# Reading a thioesterase surface: what a helical minibinder needs around Phe176

Phe176 is the residue to look at first. It is an aromatic side chain on a strand of the target, open to a binder, with Ile124 close by on another strand. Polar and charged features surround this greasy patch: Arg155 and Asp125 on strands, and the loop Gly150-Asn151-Ser152, which leads into Ile153.

The target is a bacterial thioesterase superfamily protein, a family whose members typically cleave thioester bonds. The binder is a 94-residue helical minibinder. Everything said here about structure and binding is computed; none of it has been measured.

Target: MCYTMFNSLPGMPNRIFLVCNPALKVRQRFNRTGKFIRGALAVDDEHLEWIKNYFKEICQDPNYDNFLGIEMIDIKEGTVAFKLAVSNRHCNIYGTVHGGILASISDIAMGATCLTLGKSIVTIDLNISYIRNSPKGSMLTAVGQLISSGNSIIRTEGKVFDEQQRLLVVSHASYFITGNFLKNDHS

Starting design: SVSDEEDRKILRKNRRKLRKLKKSGVPPEEAMKRVQQIQKEFLSDVFEGKDMDELLQDEKALEEHLKSQGMTLDEMKEFMMALQELVQKIMASN

The predicted pose of the binder on its target:
């Protein structure tokens, strides 16, 4: 559903107001449990591993098409990397990666970056510069990087590369902080 | 008219759009397009010819600007979150 709706936009604009991002589902999970996750520090190696497992679970969910084929390959505080093996389902009729796919993986990488700060978020906007496309069979790497984090707003940069390290997309996003993203207390 | 500030408040106008969409019963694909349009219109109303990127880099300036529009930062966040919650409900209805 979200994947199809996102990809149906003709001529991707440079500024996109995205409201559908799997990283944003984290707030609902915490609200359903009725408690914030306890922790002395929002970000440590245990937190980063928990985020890695979270994305592994949602990327393998058969009911969520937007994550088909992406895999988190690196995570540190303030930066995340995903890979995507490009197949037919990611491409337009000309056999190159659909612009909506490039936007989606960039947004996911930038949103996940916010989670490494222990923060849940909602997207304000995302600006995308499309530089180069890539054909079917390519291996893409999407990298999210923290630019700044204030009391209420996080700003990030996203980049997408092919396997030859050529830049496909540069993007920037702004997020409102809506709460904490912390591992549940293990009791 | 100058006395219409409460009736022209950006937040109330856009909350009404969202309530109308929730009651409309349109198909999920149309609902998604309308949610994205409401978000775009809300941000256009809020920033009204200002440089959004500059205001987002300075939280005090953003708060002052929102106050001049009759809104708090928390109210803006609440509206953006309501849009995202509706998107999630649209996706779950499939």
């Amino acid at each position: 559903m979200c994947y199809t709706m996102f990809n149906s936009l003709p001529g991707m604009p440079n500024r996109i107001f995205l409201v559908c991002n799997p990283a944003l589902k984290v707030r609902q999970r915490f609200n359903r449990t009725g408690k914030f996750i306890r922790g002395a520090l929002a970000v440590d190696d245990e937190h980063l591993e928990w985020i890695k497992n979270y994305f592994k679970e949602i990327c393998q969910d058969p009911n969520y098409d937007n994550f088909l084929g992406i895999e988190m390959i690196d995570i540190k505080e303030g930066t995340v990397a995903f890979k995507l093996a490009v197949s037919n389902r990611h491409c337009n009729i000309y056999g190159t990666v659909h612009g909506g796919i490039l936007a989606s993986i960039s947004d996911i990488a930038m949103g996940a970056t916010c989670l490494t700060l222990g923060k849940s978020i909602v997207t304000i906007d995302l600006n995308i510069s499309y530089i180069r496309n890539s054909p079917k069979g390519s291996m893409l790497t999407a990298v999210g990087q923290l630019i700044s984090s204030g009391n209420s707003i996080i700003r990030t940069e996203g980049k997408v590369f092919d396997e030859q390290q050529r830049l496909l997309v540069v993007s920037h996003a702004s997020y409102f902080i809506t709460g904490n993203f912390l591992k549940n207390d293990h009791s | 008219s100058v006395s219409d500030e409460e009736d022209r408040k950006i937040l109330r106008k856009n909350r009404r759009k969202l309530r109308k969409l929730k009651k409309s019963g349109v198909p999920p694909e149309e609902a998604m397009k309308r949610v994205q349009q409401i978000q775009k219109e809300f941000l256009s109303d809020v920033f009204e010819g200002k440089d959004m990127d500059e205001l987002l880099q300075d939280e005090k300036a953003l708060e002052e600007h929102l106050k001049s529009q009759g809104m708090t930062l928390d109210e803006m966040k609440e509206f953006m979150m309501a849009l995202q919650e509706l998107v999630q409900k649209i996706m779950a209805s499939n």

In the starting model, helix 5 of the binder covers Phe176 with Leu73, Met76, Lys77 and Met80. Leu56 on helix 3 sits against Ile124, Glu59 on helix 4 faces the 150s loop, and Gln39 on helix 2 lies near Phe17. Each mutant below is compared with the working design of that moment, which at first is the starting design.

## 1. E29D/M91R

Due to E29D/M91R, the predicted interaction is badly undermined, and the working design stays as it is. Binder Glu29, on helix 2, makes only light contact with target Met5. Met91, near the end of helix 5, rests against target Cys2 and Cys20. With both swaps in, the model no longer settles on a trustworthy way of docking. Arginine brings a charge to a spot where a nonpolar side chain was in contact, which may hurt, but the pair can't be separated here.

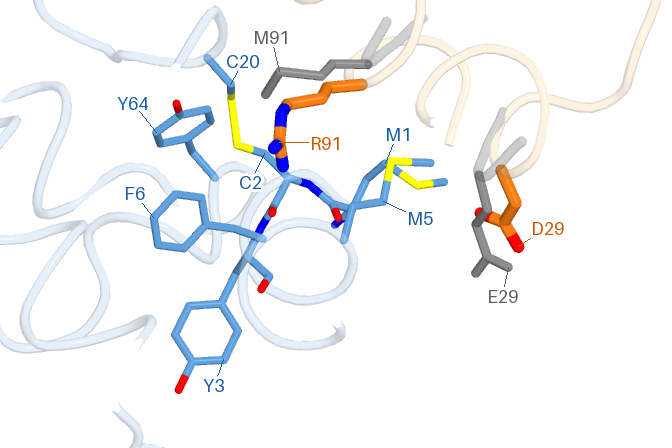
Swaps E29D and M91R laid onto the earlier design's pose, near target residues Met5, Cys2 and Cys20, with the old side chains gray, the new ones orange and the target's residues blue. Here and below, any dashes link polar atoms that lie close in one sampled model; only those that persist from model to model count as bonds in the text.

## 2. E59M/L62M

The grip of the E59M/L62M variant on the target is predicted to loosen dramatically, so neither swap is kept. Binder Glu59, on helix 4, lies along target residues Gly150 to Ile153, and its side chain hydrogen-bonds to the backbone of Asn151, Ser152 and Ile153. Leu62, on the same helix, lightly meets Ile153 and Phe176. The mutant has no reliable docked position. Methionine can't replace glutamate's hydrogen bonds, a plausible cause, though L62M is in play as well.

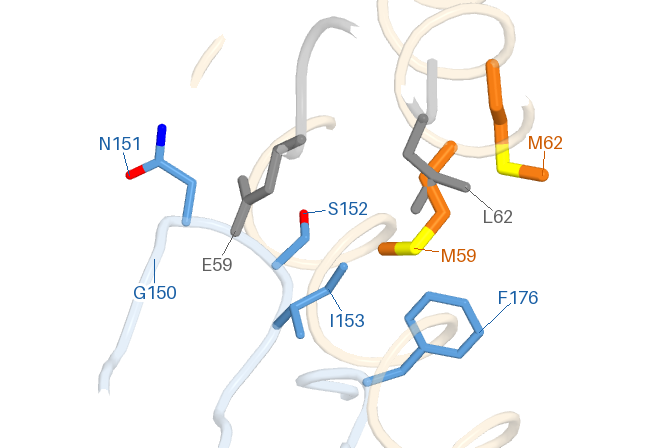
Swaps E59M and L62M laid onto the earlier design's pose, facing target residues Gly150, Asn151, Ser152, Ile153 and Phe176.

## 3. D53F

It is predicted binding to the target that is assessed for the D53F variant, and it comes out about as strong as the working design's, so the swap is not carried forward. Binder Asp53, on helix 3, forms a salt bridge with target Arg15 but also sits near Asp125, a like charge. Phenylalanine gives up both and only skims Asn127 and Arg155, while the whole pose shifts. Perhaps losing the attraction and losing the repulsion roughly cancel.

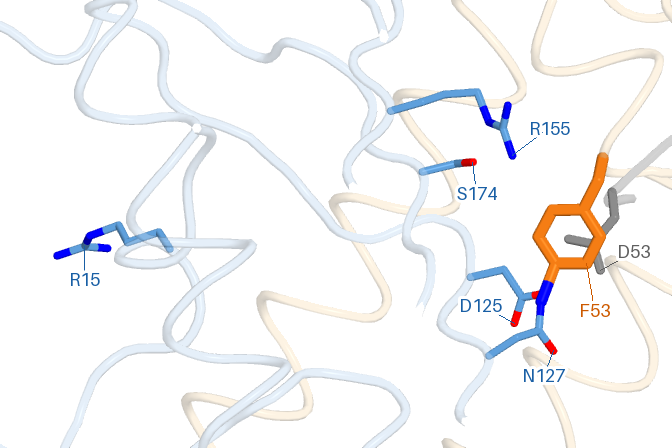
Swap D53F, with target residues Arg15, Asp125, Asn127, Arg155 and Ser174.

## 4. M32N/E59P

When M32N/E59P is introduced into the working design, predicted binding is severely weakened, and the design stays unchanged. Binder Met32, on helix 2, has no steady contact with the target to lose. Glu59 again has its contacts along Gly150 to Ile153 and its hydrogen bonds to the loop's backbone. The mutant gives no dependable pose. Proline's side chain can't form those hydrogen bonds, which probably matters, but the two swaps arrive together.

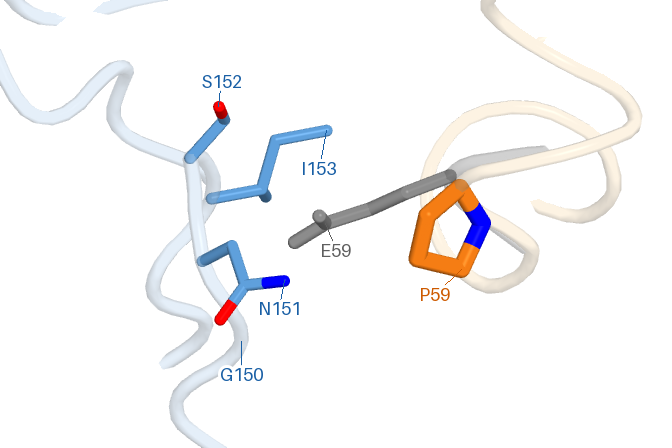
Swap E59P laid onto the earlier design's pose, beside target residues Gly150, Asn151, Ser152 and Ile153.

## 5. L56W/L62S

Mutant L56W/L62S; the target binding is, by prediction, greatly diminished, and the working design remains the starting one. Binder Leu56, on helix 3, nestles against target Ile124, while Leu62, on helix 4, lightly meets Ile153 and Phe176. Neither contact can be traced in the mutant, because its placement is too uncertain to read. Tryptophan is much bulkier than leucine and may not fit, but serine at 62 could also contribute.

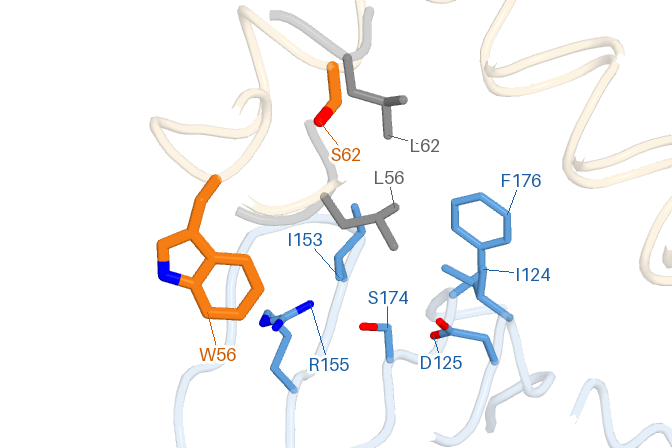
Swaps L56W and L62S laid onto the earlier design's pose, near target residues Ile124, Asp125, Ile153, Arg155, Ser174 and Phe176.

## 6. M80F

Due to M80F, the predicted interaction is reinforced, and the swap is carried forward into the working design. Binder Met80, on helix 5, touches target Val122, Ile124 and Phe176. Phenylalanine gives up Val122 but keeps Ile124 and Phe176. A plausible reading is that an aromatic ring suits a patch that has an aromatic ring of its own, and that this outweighs the lost contact.

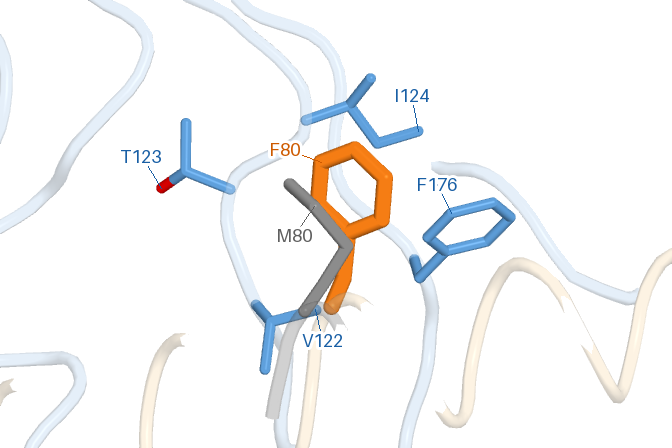
Swap M80F, with target residues Val122, Thr123, Ile124 and Phe176.

## 7. L56H/F80E

The grip of the L56H/F80E variant on the target is expected to loosen drastically, so the working design keeps Leu56 and Phe80. Both binder residues touch Ile124 beforehand, and Phe80 also covers Phe176. Afterwards, no pose can be trusted. The swaps put a polar ring and a negative charge where two nonpolar side chains met a nonpolar patch, which is probably a poor match. How much each one costs is not resolved.

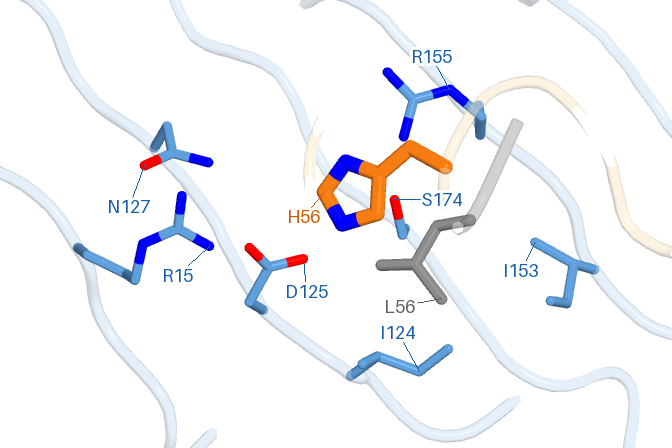
Swap L56H laid onto the earlier design's pose, around target residues Ile124, Asp125, Ile153 and Arg155.

## 8. K40M

It is predicted binding to the target that is assessed for the K40M variant, which binds about as strongly as the working design; the swap is not adopted. Binder Lys40, on helix 2, leans on target Phe17. Methionine at this position has no lasting contact with the target. Since losing the contact costs nothing noticeable, Lys40 probably contributes little to the modelled interface.

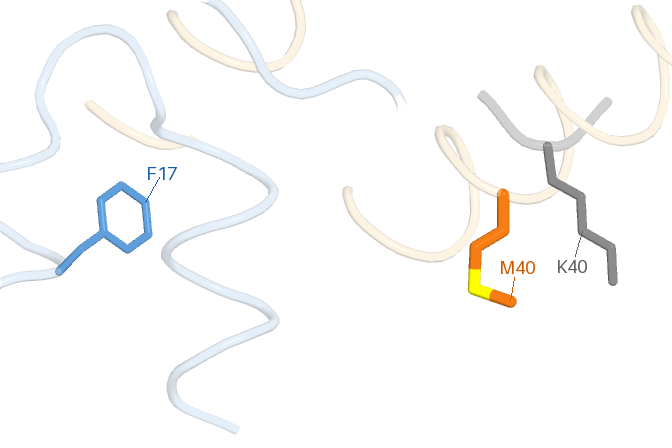
Swap K40M, with target residue Phe17.

## 9. E59M

When E59M is introduced into the working design, predicted binding is heavily weakened, and Glu59 stays. This is one of the swaps from mutant 2, now alone and in a design that carries Phe80. Glu59 touches Gly150, Ser152 and Ile153 on the target and hydrogen-bonds to the backbone of Asn151, Ser152 and Ile153. With methionine, the docked arrangement is no longer credible. The swap is damaging without any help from position 62, most likely because methionine can't supply the hydrogen bonds.

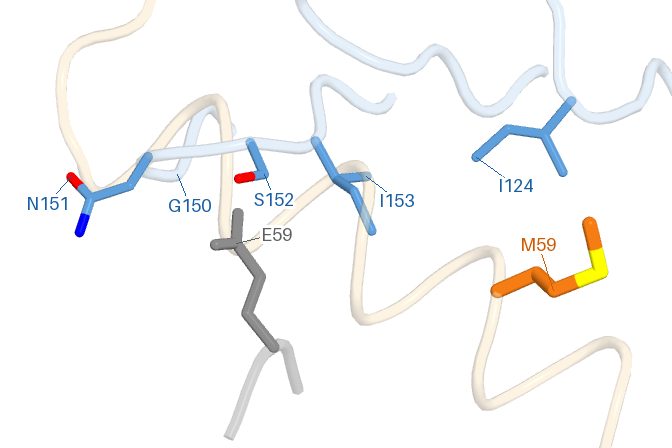
Swap E59M laid onto the earlier design's pose, facing target residues Gly150, Asn151, Ser152 and Ile153.

## 10. Q36M/L73F

Mutant Q36M/L73F; the target binding is, by prediction, sharply diminished, and the working design is kept. Binder Gln36, on helix 2, sits against target Leu18, and Leu73, on helix 5, against Phe176. The mutant yields no firm pose. The old contacts don't explain such a large loss, since both new side chains are nonpolar and face nonpolar residues. Phenylalanine's extra size at 73 might be a problem, but nothing here tests it alone.

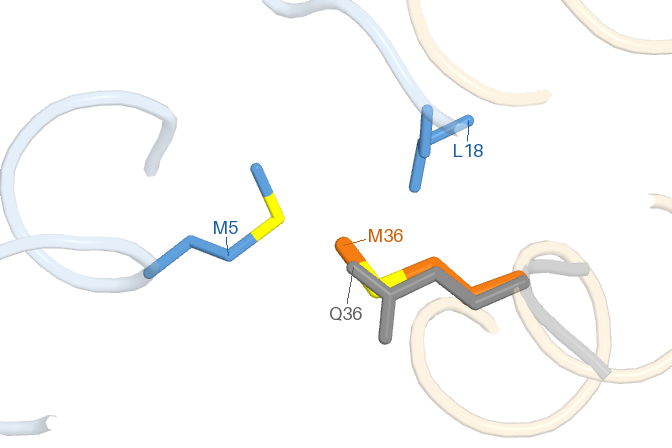
Swap Q36M laid onto the earlier design's pose, near target residues Met5 and Leu18.

## 11. Q39I

Due to Q39I, the predicted interaction is profoundly undermined, and Gln39 remains. On helix 2 of the binder, the Gln39 side chain hydrogen-bonds to the backbone of target Phe17 and Ile124 and also rests against Phe17. The isoleucine mutant can't be placed with any certainty. Isoleucine has no polar group in its side chain, so the lost hydrogen bonds are the likely reason.

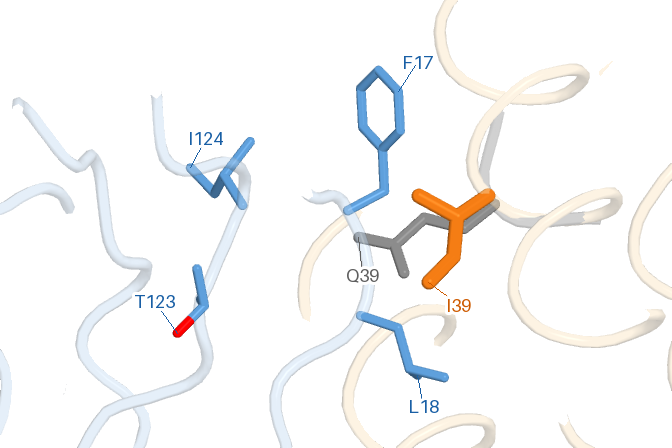
Swap Q39I laid onto the earlier design's pose, with target residues Phe17, Leu18, Thr123 and Ile124.

## 12. V35T/E59D

The grip of the V35T/E59D variant on the target is predicted to loosen, plainly though not drastically, and the working design is unchanged. On helix 2, Val35 only grazes target Leu18; threonine makes fuller contact there, and neighboring Gln39 reaches Leu18 too. At position 59, aspartate keeps a single hydrogen bond, to the backbone of Ser152. Aspartate has glutamate's charge on a shorter side chain, which may be why so much of the loop contact goes, although V35T changes alongside it.

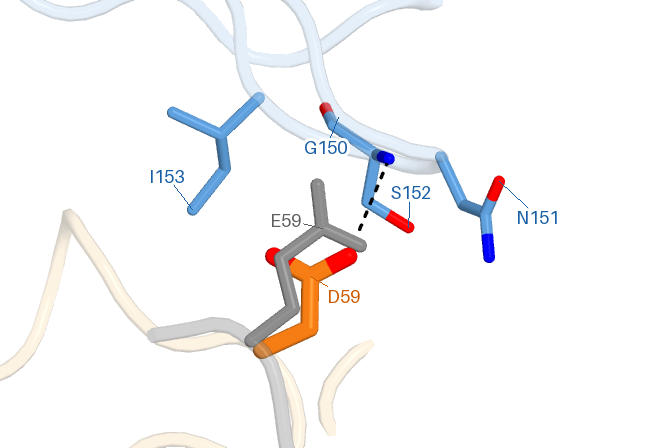
Swap E59D, with target residues Gly150, Asn151, Ser152 and Ile153.

## 13. D51S/M81V

It is predicted binding to the target that is assessed for the D51S/M81V variant, which binds more strongly than the working design; both swaps are carried forward, alongside M80F. Binder residue 51, in a loop, has no steady target contact as aspartate or as serine. On helix 5, Met81 sits against target Thr178, while valine only brushes Val122 and Thr178. Gln39 picks up Leu18. These contacts don't really account for the gain, and it can't be assigned to either swap.

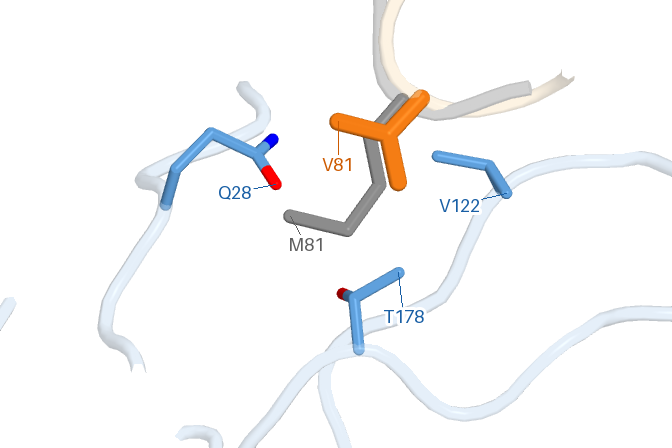
Swap M81V, with target residues Gln28, Val122 and Thr178.

## 14. E59H

When E59H is introduced into the working design, predicted binding is very much weakened, and Glu59 is retained. Glutamate spans target residues Gly150 to Ile153 and holds the backbone of Asn151, Ser152 and Ile153 through hydrogen bonds. Histidine keeps only its contact with Ile153. A polar side chain is evidently not enough by itself; the loss of the hydrogen bonds is the probable cause.

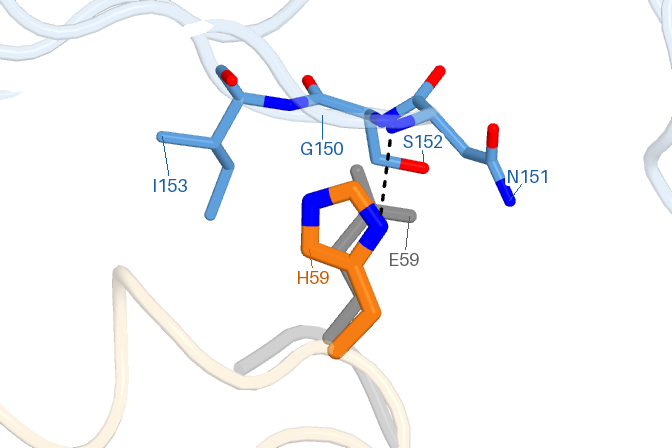
Swap E59H, with the old binder laid onto the new pose, beside target residues Gly150, Asn151, Ser152 and Ile153.

## 15. A82G

Mutant A82G; the target binding is, by prediction, essentially preserved, and the working design keeps Ala82. This helix 5 residue has no steady contact with the target before or after. The pose does shift, and two contacts elsewhere vanish: binder Met32 with target Met5, and Met91 with Cys2. As the prediction hardly changes, those two contacts probably carry little weight.

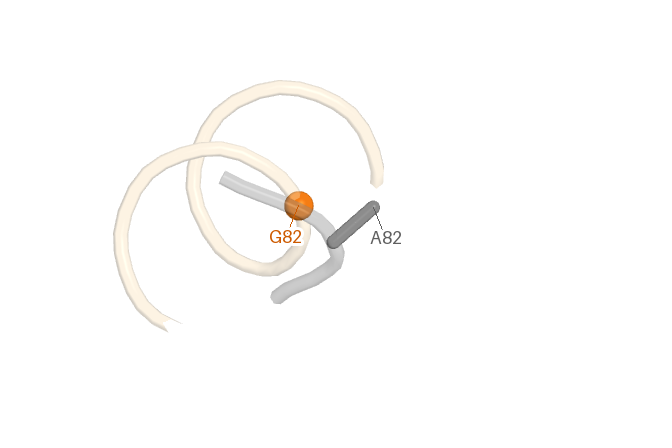
Swap A82G, with no target residue close enough to be drawn.

## 16. L56A

Due to L56A, the predicted interaction is very seriously undermined, and Leu56 stays. Leucine rests against target Ile124, whereas alanine sits against Ile153 and Arg155 instead. Nearby, binder Met52 loses Asp125 and Glu59 loses its packing against Ile153. Alanine is nonpolar but small, so it probably can't fill the space that leucine does.

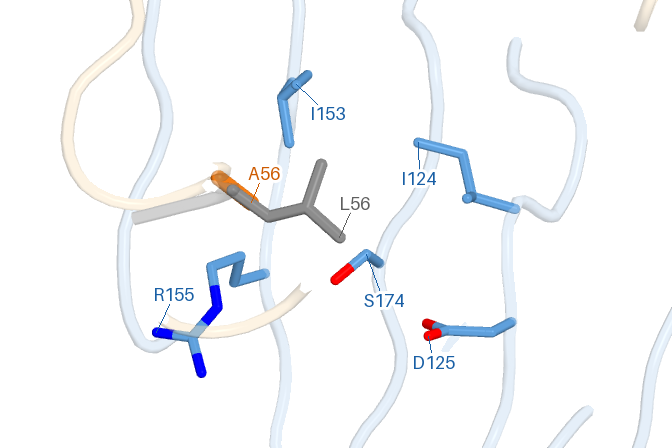
Swap L56A, with target residues Ile124, Asp125, Ile153, Arg155 and Ser174.

## 17. L56S

The grip of the L56S variant on the target is predicted to loosen enormously, and the working design again keeps Leu56. Serine loses Ile124 and only glances off Ile153 and Arg155. The pose shifts, giving binder Met52 contact with Ile124 and Asp53 a salt bridge with Arg155, while Met32 and Met91 let go of Met5 and Cys2. The new contacts don't make up for the loss, presumably because serine is both small and polar beside a nonpolar residue.

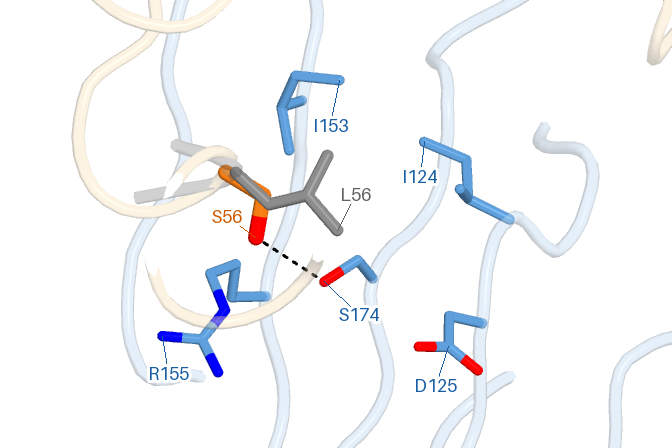
Swap L56S, with target residues Ile124, Asp125, Ile153, Arg155 and Ser174.

## 18. Q39K

It is predicted binding to the target that is assessed for the Q39K variant, which binds more strongly than the working design, so the swap is carried forward. Gln39 hydrogen-bonds to the backbone of target Phe17 and Ile124 and touches Phe17 and Leu18. The lysine side chain hydrogen-bonds to the backbone of Thr123 instead. As the pose shifts, binder Asp53 gains a salt bridge with Arg155 and is no longer crowded by Asp125, and Gln88 reaches Leu18. The contacts of Met32 with Met5 and Met91 with Cys2 disappear. Better-matched charges around Asp53 may explain part of the gain.

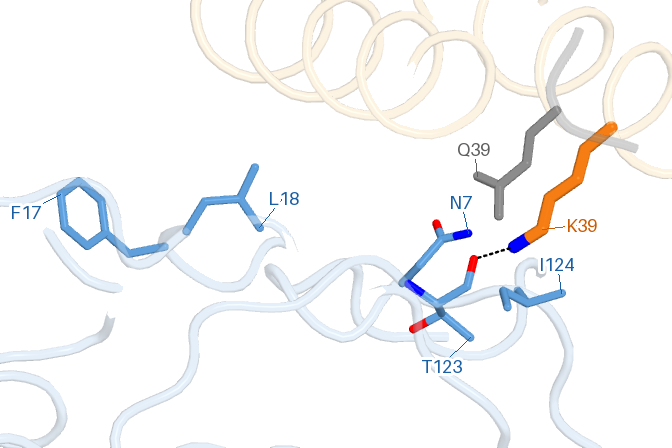
Swap Q39K, with target residues Asn7, Phe17, Leu18, Thr123 and Ile124.

## The final design

The Q39K mutant is the overall best. It carries Q39K, D51S, M80F and M81V, and is predicted to bind far more strongly than the starting design, with a confidently modelled interface.

Final design: SVSDEEDRKILRKNRRKLRKLKKSGVPPEEAMKRVQQIKKEFLSDVFEGKSMDELLQDEKALEEHLKSQGMTLDEMKEFFVALQELVQKIMASN

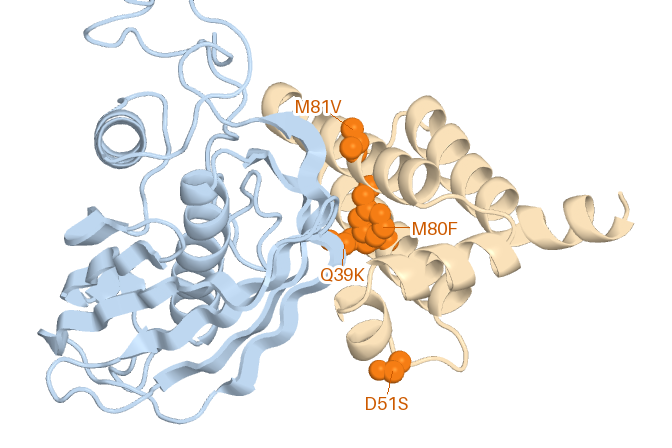
The whole final complex, with the target pale blue, the binder pale orange and the side chains that differ from the start shown as orange spheres.

## What this target wants from a binder

The predictions favor a nonpolar core over Ile124 and Phe176. In the final model, Leu56 sits on Ile124, Phe80 covers both residues, and Leu73, Met76 and Lys77 complete the cover over Phe176. Leucine is the best side chain tried at 56: alanine and serine each cost a great deal alone, and tryptophan and histidine fail in company with other swaps. At 80, phenylalanine is favored over methionine. Glutamate there looks unwise, though it was only tried together with L56H.

Beside that core, the 150s loop calls for a side chain that can hydrogen-bond to its backbone, and glutamate at 59 is the clear preference. Methionine and histidine each fail alone, and aspartate and proline do poorly in pairs. Neither a negative charge nor a polar group seems to be enough without glutamate's reach.

Position 39 favors a side chain that can hydrogen-bond to the target's backbone: lysine ahead of glutamine, with isoleucine far behind. An acid at 53 can pair with Arg155 in the final model, but phenylalanine did about as well as aspartate in the starting design, so this is a helpful feature rather than a proven need.

Some positions look forgiving, such as 40 and 82. Others stay open: the gain from D51S/M81V has no clear owner, and the losses with M91R and L73F came in pairs. The safest course the predictions suggest is to keep Leu56 and Glu59, keep polar or charged groups away from Ile124 and Phe176, and explore elsewhere.